Engineer: The target is a histidine phosphatase family protein from Shimazuella.

Target sequence: MKLNTTLYFVRPGETDWNRNQRMQGRTDSPLTLVGVDQAKTLSQRLEHIDFHAIYTSESKRACDTASYILHNRKIKLRKTKDLTEMYLGEWEGCTLSEIQFQYPDEYHLFWKNPSSYEATESKGETFVDVQERVIPFVQNIVERHVGETILLVTHAIVIKLLVNFYGGEDLSSLWESPYYDSTSSFIMEFTQNEVHLSFEGERLGY

Starting minibinder: MSEEARRELRRRSYRILRRILRENGASSRNFWVLWRTFLLLFRSPEEEVVEQARRLLPNLSRELARRILREIRAAAEELR

Analyst: All structures and binding outcomes here are computed predictions, not measurements.

Engineer: The first mutant has leucine in place of the binder's Phe31, which rests against the target's Phe165 from helix 2. True or false: it binds less tightly than the starting design.

Analyst: True, it is predicted to bind far less tightly, and no reliable bound structure emerges. Perhaps short, branched leucine cannot reach across the target's ring as phenylalanine does. The starting design remains the parent sequence.

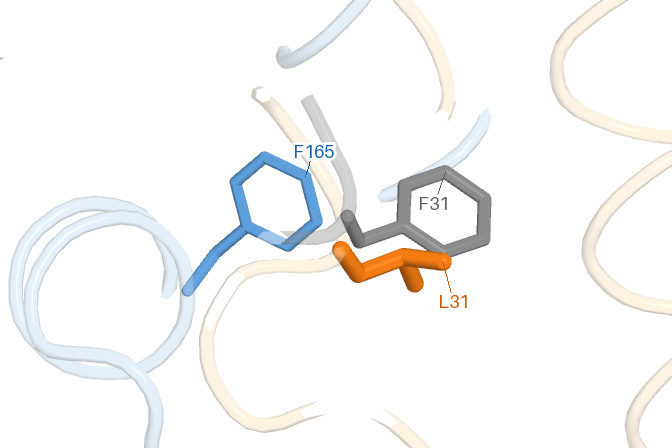
Leucine in place of Phe31 near the target's Phe165, with the old side chain gray, the new one orange and target residues blue. Here and below, any dashes link polar atoms that lie close in one sampled model; a bond that most other predictions lack is treated as absent in the text.

Engineer: Next is phenylalanine in place of Tyr14, which lies on helix 1 against the target's Glu132, Ile135, Pro136 and Phe165. If I drop it from the panel, do I miss a better binder?

Analyst: Yes, keep it; it is predicted to bind better and becomes the parent sequence. The ring keeps the same partners, so this largely nonpolar patch probably has little use for a hydroxyl. Elsewhere, the binder's Trp32 gains the target's Gln139, while its Arg10 and Trp35 lose Pro136 and Ile135, respectively.

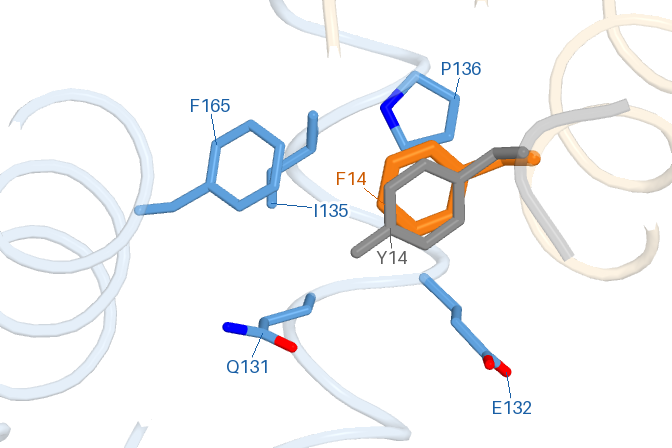
Phenylalanine in place of Tyr14, with the target's Glu132, Ile135, Pro136 and Phe165.

Engineer: Now take lysine in place of Arg11, aspartate in place of Phe14 and leucine in place of Phe31. Arg11 forms a salt bridge with the target's Asp82 and touches Pro136, and both rings meet its Phe165. How does affinity change?

Analyst: It probably falls sharply; the complex cannot be modelled with confidence. Leucine at 31 already fares badly alone, and aspartate puts a charge against nonpolar surface, but the three effects cannot be separated.

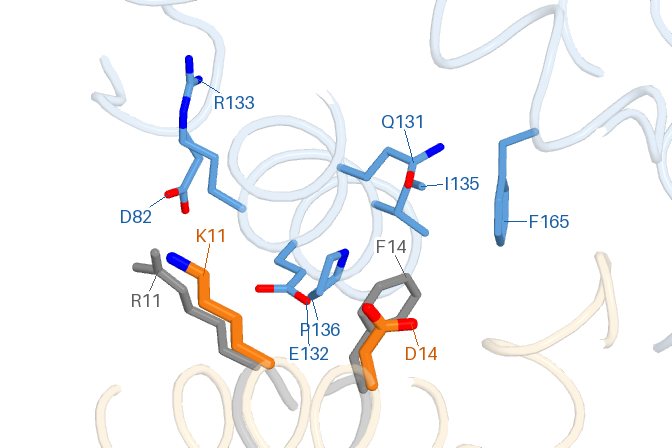
Aspartate in place of Phe14 and lysine in place of Arg11, laid onto the parent's pose near the target's Asp82, Ile135 and Pro136.

Engineer: The binder's Trp32, on helix 2, spans the target's Gln139, Phe165, Tyr166, Phe190, Asn193, Glu194 and Val195. True or false: methionine in its place weakens binding.

Analyst: True, and by a wide margin in the prediction, which finds no dependable pose. Methionine is hydrophobic too, but a thin, flexible chain probably cannot fill the space of a broad double ring.

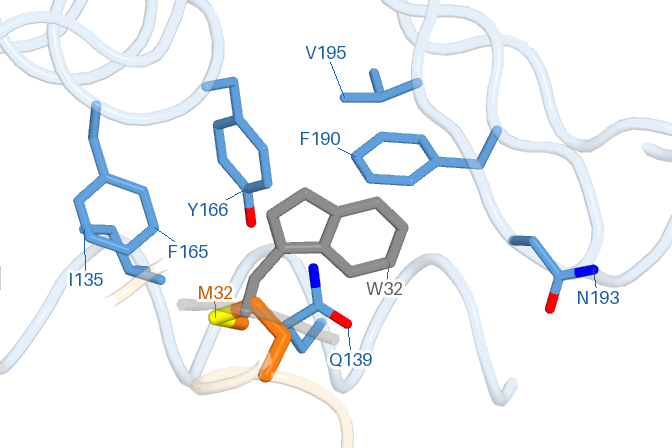
Methionine in place of Trp32, with the target's Phe165, Tyr166, Phe190 and Val195.

Engineer: I'm tempted to drop isoleucine in place of Phe14, the ring on the target's Ile135 and Pro136. Would I miss a better binder?

Analyst: No, drop it; predicted binding declines steeply, leaving the binder's placement uncertain. Isoleucine branches close to the backbone and lacks a flat face, so it probably covers this patch poorly.

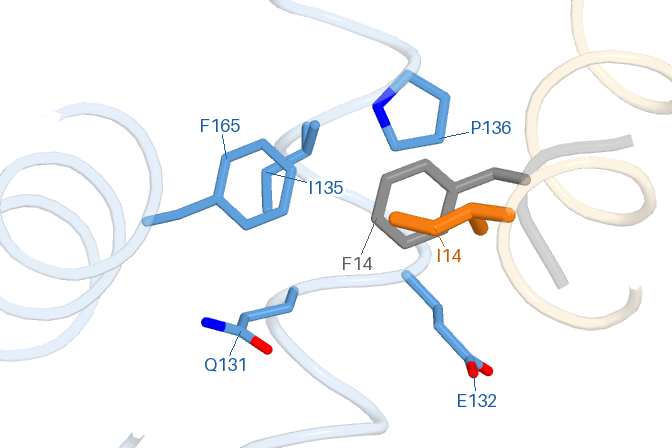
Isoleucine in place of Phe14, with the target's Ile135, Pro136 and Phe165.

Engineer: The binder's Arg15 leans on the target's Glu132 from helix 1. How does glutamine in its place change affinity?

Analyst: It probably lowers it a great deal. Glutamine still touches Glu132 and even adds a hydrogen bond, so the contacts don't explain the decline. Losing a positive charge beside an acidic residue may matter.

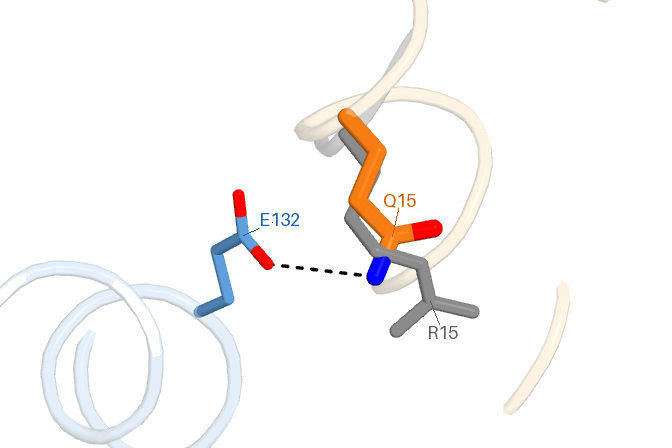
Glutamine in place of Arg15, beside the target's Glu132.

Engineer: Consider methionine in place of Phe14, which touches the target's Glu132, Ile135, Pro136 and Phe165. True or false: this mutant binds less tightly than the parent sequence.

Analyst: True, binding is predicted to weaken, though less than with isoleucine. Methionine keeps the other partners but loses Phe165. Its flexibility may let it follow the surface without fully replacing a ring. The neighbouring contact changes that came with Phe14 also reverse.

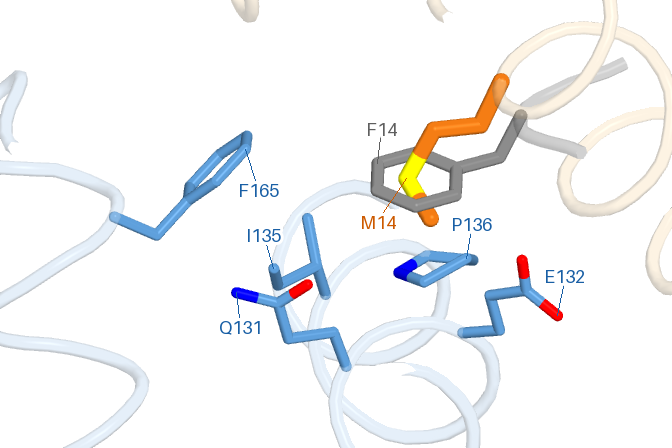
Methionine in place of Phe14, with the target's Glu132, Ile135, Pro136 and Phe165.

Engineer: Arg10, on the binder's helix 1, lies against the target's Asn140 and hydrogen-bonds to it. Would skipping lysine in its place mean missing a better binder?

Analyst: No, skip it; binding is expected to decline. Lysine stays against Asn140 but trades the hydrogen bond for a salt bridge with the target's Glu143. The binder's Trp35 gains Ile135 and its Trp32 loses Gln139. An exposed ion pair may be worth too little to offset the losses.

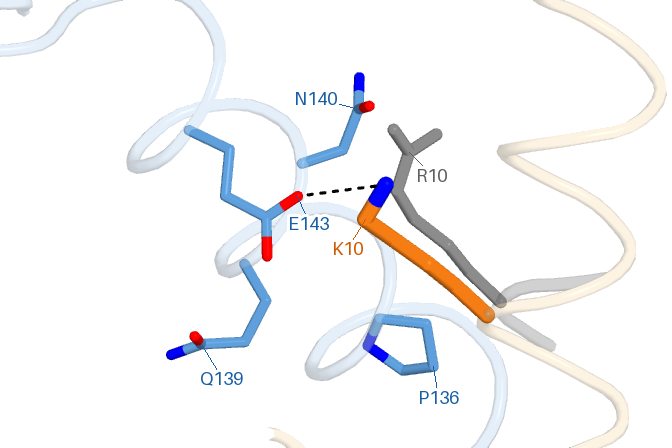
Lysine in place of Arg10, with the target's Asn140 and Glu143.

Engineer: How does histidine in place of Trp32, amid the target's Phe165, Tyr166, Phe190 and Val195, change affinity?

Analyst: It probably lowers it greatly, and no convincing complex forms in the model. Histidine is aromatic, but likely too small and polar for these surroundings.

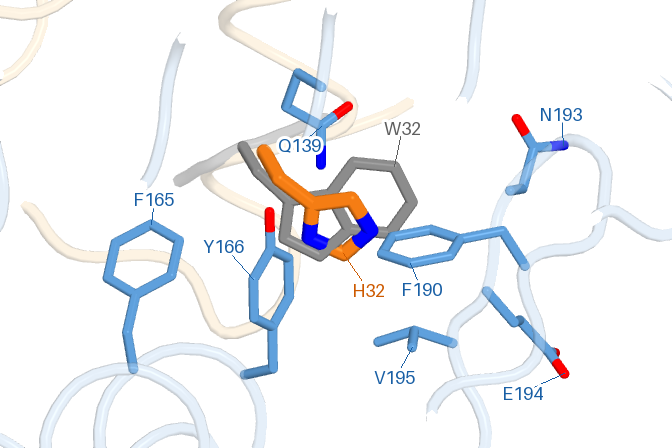
Histidine in place of Trp32, with the target's Phe165, Tyr166, Phe190 and Val195.

Engineer: This mutant has glutamate in place of Arg11, glutamine in place of Phe14 and leucine in place of Arg36. The first two old residues share the target's Pro136, Arg11 also pairs with its Asp82, and Arg36 hydrogen-bonds to its Gln192 backbone. True or false: binding weakens.

Analyst: True, the predicted loss is large, with no trustworthy pose. Glutamate could repel Asp82, glutamine removes the ring, and leucine's side chain cannot hydrogen-bond. Any of these could contribute.

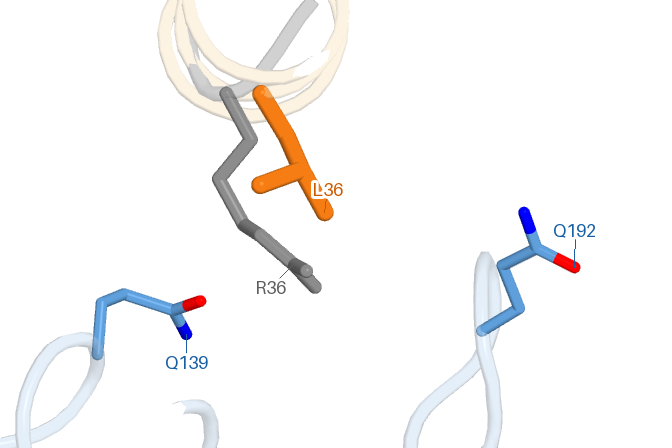
Leucine in place of Arg36, laid onto the parent's pose near the target's Gln139 and Gln192.

Engineer: What about tyrosine in place of Arg29, tyrosine in place of Phe31 and glutamine in place of Trp35? Arg29, in the binder's loop, grazes the target's Gly168; Phe31 meets its Phe165, and Trp35 covers its Pro136 and Gln139. Would dropping this mutant cost me a better binder?

Analyst: No, predicted binding is much poorer and the docking is uncertain. Making both aromatic positions more polar may spoil their packing, though no mutation is isolated here.

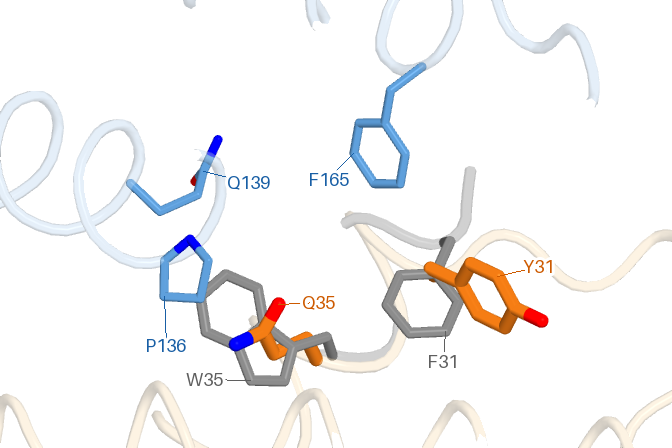
Glutamine in place of Trp35 and tyrosine in place of Phe31, laid onto the parent's pose near the target's Pro136, Gln139 and Phe165.

Engineer: How does tyrosine in place of Trp35, over the target's Pro136 and Gln139, change affinity?

Analyst: It probably raises it, and this mutant becomes the parent sequence, carrying Phe14 and Tyr35. Tyrosine touches the same residues, so contacts alone don't explain the gain. A smaller ring may sit more comfortably while still offering proline a flat face.

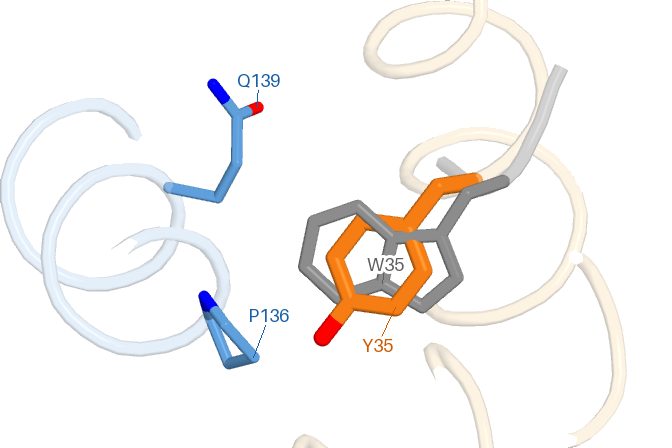
Tyrosine in place of Trp35, with the target's Pro136 and Gln139.

Engineer: Take asparagine in place of Arg15, glutamine in place of Arg29 and tryptophan in place of Phe31. Arg15 touches the target's Glu132, Arg29 now hydrogen-bonds to the backbone of its Gly167 and Gly168, and Phe31 meets its Phe165. True or false: this binds less tightly than the parent sequence.

Analyst: True, far less tightly by prediction, without a well-defined pose. Removing two positive charges near acidic target surface could hurt, as could crowding from tryptophan. Their shares are unknown.

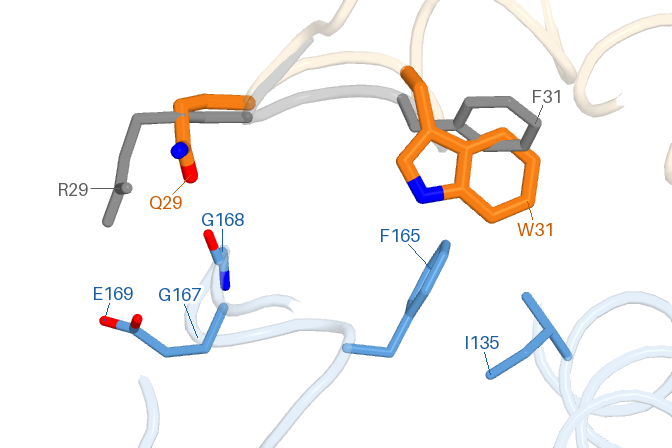
Tryptophan in place of Phe31 and glutamine in place of Arg29, laid onto the parent's pose near the target's Phe165, Gly167 and Gly168.

Engineer: I'm tempted to leave out tyrosine in place of Trp32, whose partners include the target's Phe165, Tyr166, Phe190 and Asn193. Would I miss a better binder?

Analyst: No, predicted binding falls a long way. Tyrosine adds a hydrogen bond to the backbone of the target's Val195 but loses Phe165 and Asn193, and the binder's Arg36 loses its hydrogen bond to Asn193. Together with methionine and histidine, this suggests the site needs tryptophan's breadth.

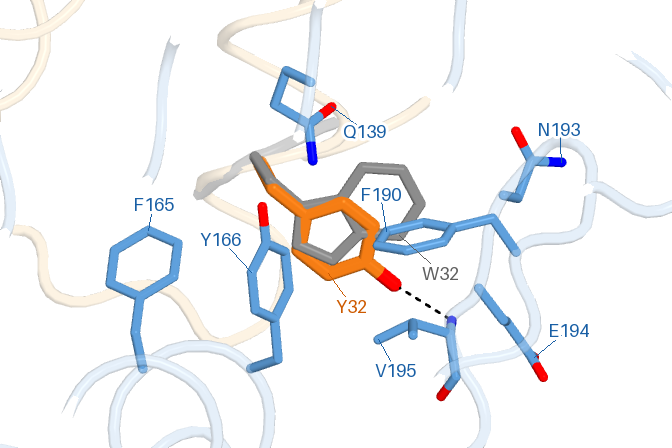
Tyrosine in place of Trp32, with the target's Phe165, Tyr166, Asn193 and Val195.

Engineer: How does arginine in place of Tyr35, which covers the target's Pro136 and Gln139, affect affinity?

Analyst: It probably lowers it sharply; the model settles on no credible arrangement. A flexible, charged side chain seems a poor substitute where tryptophan and tyrosine both lay a ring against proline.

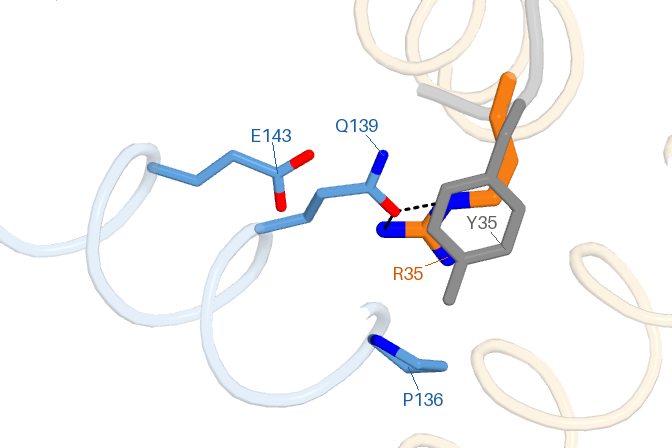
Arginine in place of Tyr35, with the target's Pro136, Gln139 and Glu143.

Engineer: Now isoleucine in place of Arg10, lysine in place of Arg29 and methionine in place of Phe31. The arginines hydrogen-bond to the target's Asn140 and its Gly167–Gly168 backbone, respectively, and Phe31 touches its Phe165. True or false: binding weakens.

Analyst: False; it is predicted to tighten, and all three mutations enter the parent sequence. Ile10 nestles against the target's Pro136, Gln139 and Asn140, Lys29 lies along its Glu169 and Asp170, and Met31 keeps Phe165.

The binder also shifts. Its Arg6 gains a salt bridge with Glu143, its Phe14 reaches Gln131 and its Arg18 reaches Val128. Meanwhile its Arg7 loses a salt bridge with Asp82, and its Trp32 loses Gln139 and Phe190. Nonpolar packing at 10 and lysine near acidic residues may help, and unbranched methionine may reach where leucine cannot, but no single mutation can take the credit.

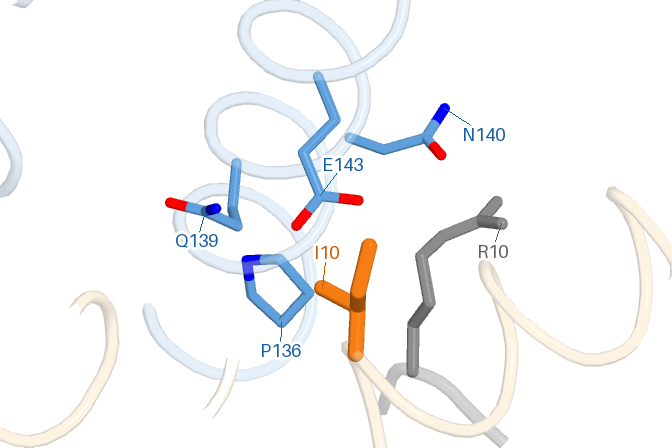
Isoleucine in place of Arg10, with the target's Pro136, Gln139 and Asn140.

Engineer: Next come aspartate in place of Arg7, lysine in place of Phe14 and tyrosine in place of Arg18. Arg7 touches the target's Asn140 near its like-charged Arg144, Phe14 covers the patch around its Ile135, and Arg18 touches its Val128. Would dropping this mutant mean missing a better binder?

Analyst: No, it is predicted to bind much more weakly, with no reliable pose. Aspartate might ease repulsion from Arg144, but lysine puts a charge where the ring sat. That is a plausible cause, though not an isolated one.

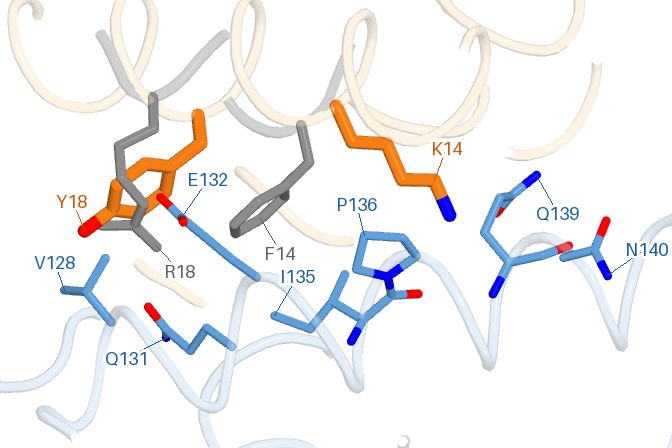
Lysine in place of Phe14 and tyrosine in place of Arg18, laid onto the parent's pose near the target's Val128, Ile135 and Pro136.

Engineer: How does leucine in place of Ile10, against the target's Pro136, Gln139 and Asn140, change affinity?

Analyst: It probably leaves it about unchanged, so Ile10 stays. Leucine keeps those partners and adds the target's Glu143, while the binder's Phe14 loses Pro136 and its Leu39 loses Gln139. The site seems to accept either aliphatic shape.

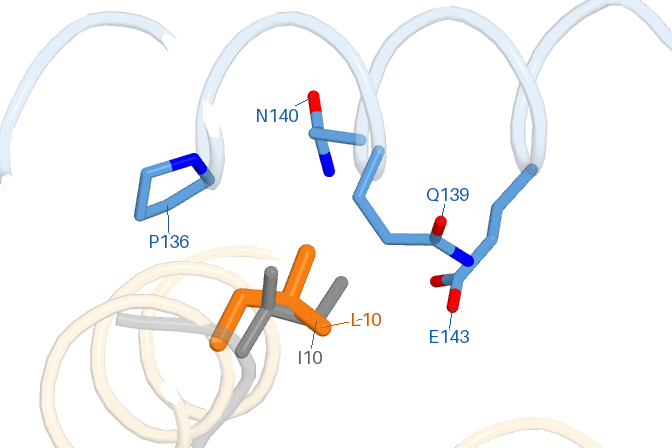
Leucine in place of Ile10, with the target's Pro136, Gln139, Asn140 and Glu143.

Engineer: Which design is best overall, and what does this target want?

Analyst: The best carries Ile10, Phe14, Lys29, Met31 and Tyr35. It has a confidently modelled interface and is predicted to bind far better than the start.

Final sequence: MSEEARRELIRRSFRILRRILRENGASSKNMWVLYRTFLLLFRSPEEEVVEQARRLLPNLSRELARRILREIRAAAEELR

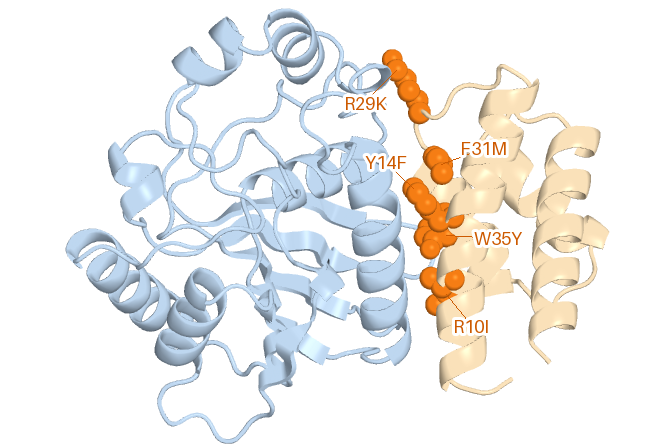
The final complex, with the target pale blue, the binder pale orange and side chains that differ from the start as orange spheres.

Analyst: The predictions favor an aromatic core on the binder: phenylalanine at 14 over the target's Ile135, Pro136 and Phe165, tryptophan at 32 against its Phe165, Tyr166 and Val195, and tyrosine at 35 beside its Ile135 and Gln139. Position 10 takes isoleucine or leucine, and 31 takes phenylalanine or, alongside the mutations at 10 and 29, methionine.

Around that core, they favor keeping Arg15 by the target's Glu132. The best design also has Lys29 by the target's acidic loop, Arg6 paired with its Glu143, and Arg36 hydrogen-bonding to its Gln139 and the backbone of Thr191 and Gln192, though none of these three is tested alone.

They disfavor shrinking Trp32, losing the ring at 14 or 35, and leucine at 31. A new hydrogen bond or salt bridge is no guarantee either: glutamine at 15, lysine at 10 and tyrosine at 32 each add one, yet all are predicted to bind less tightly.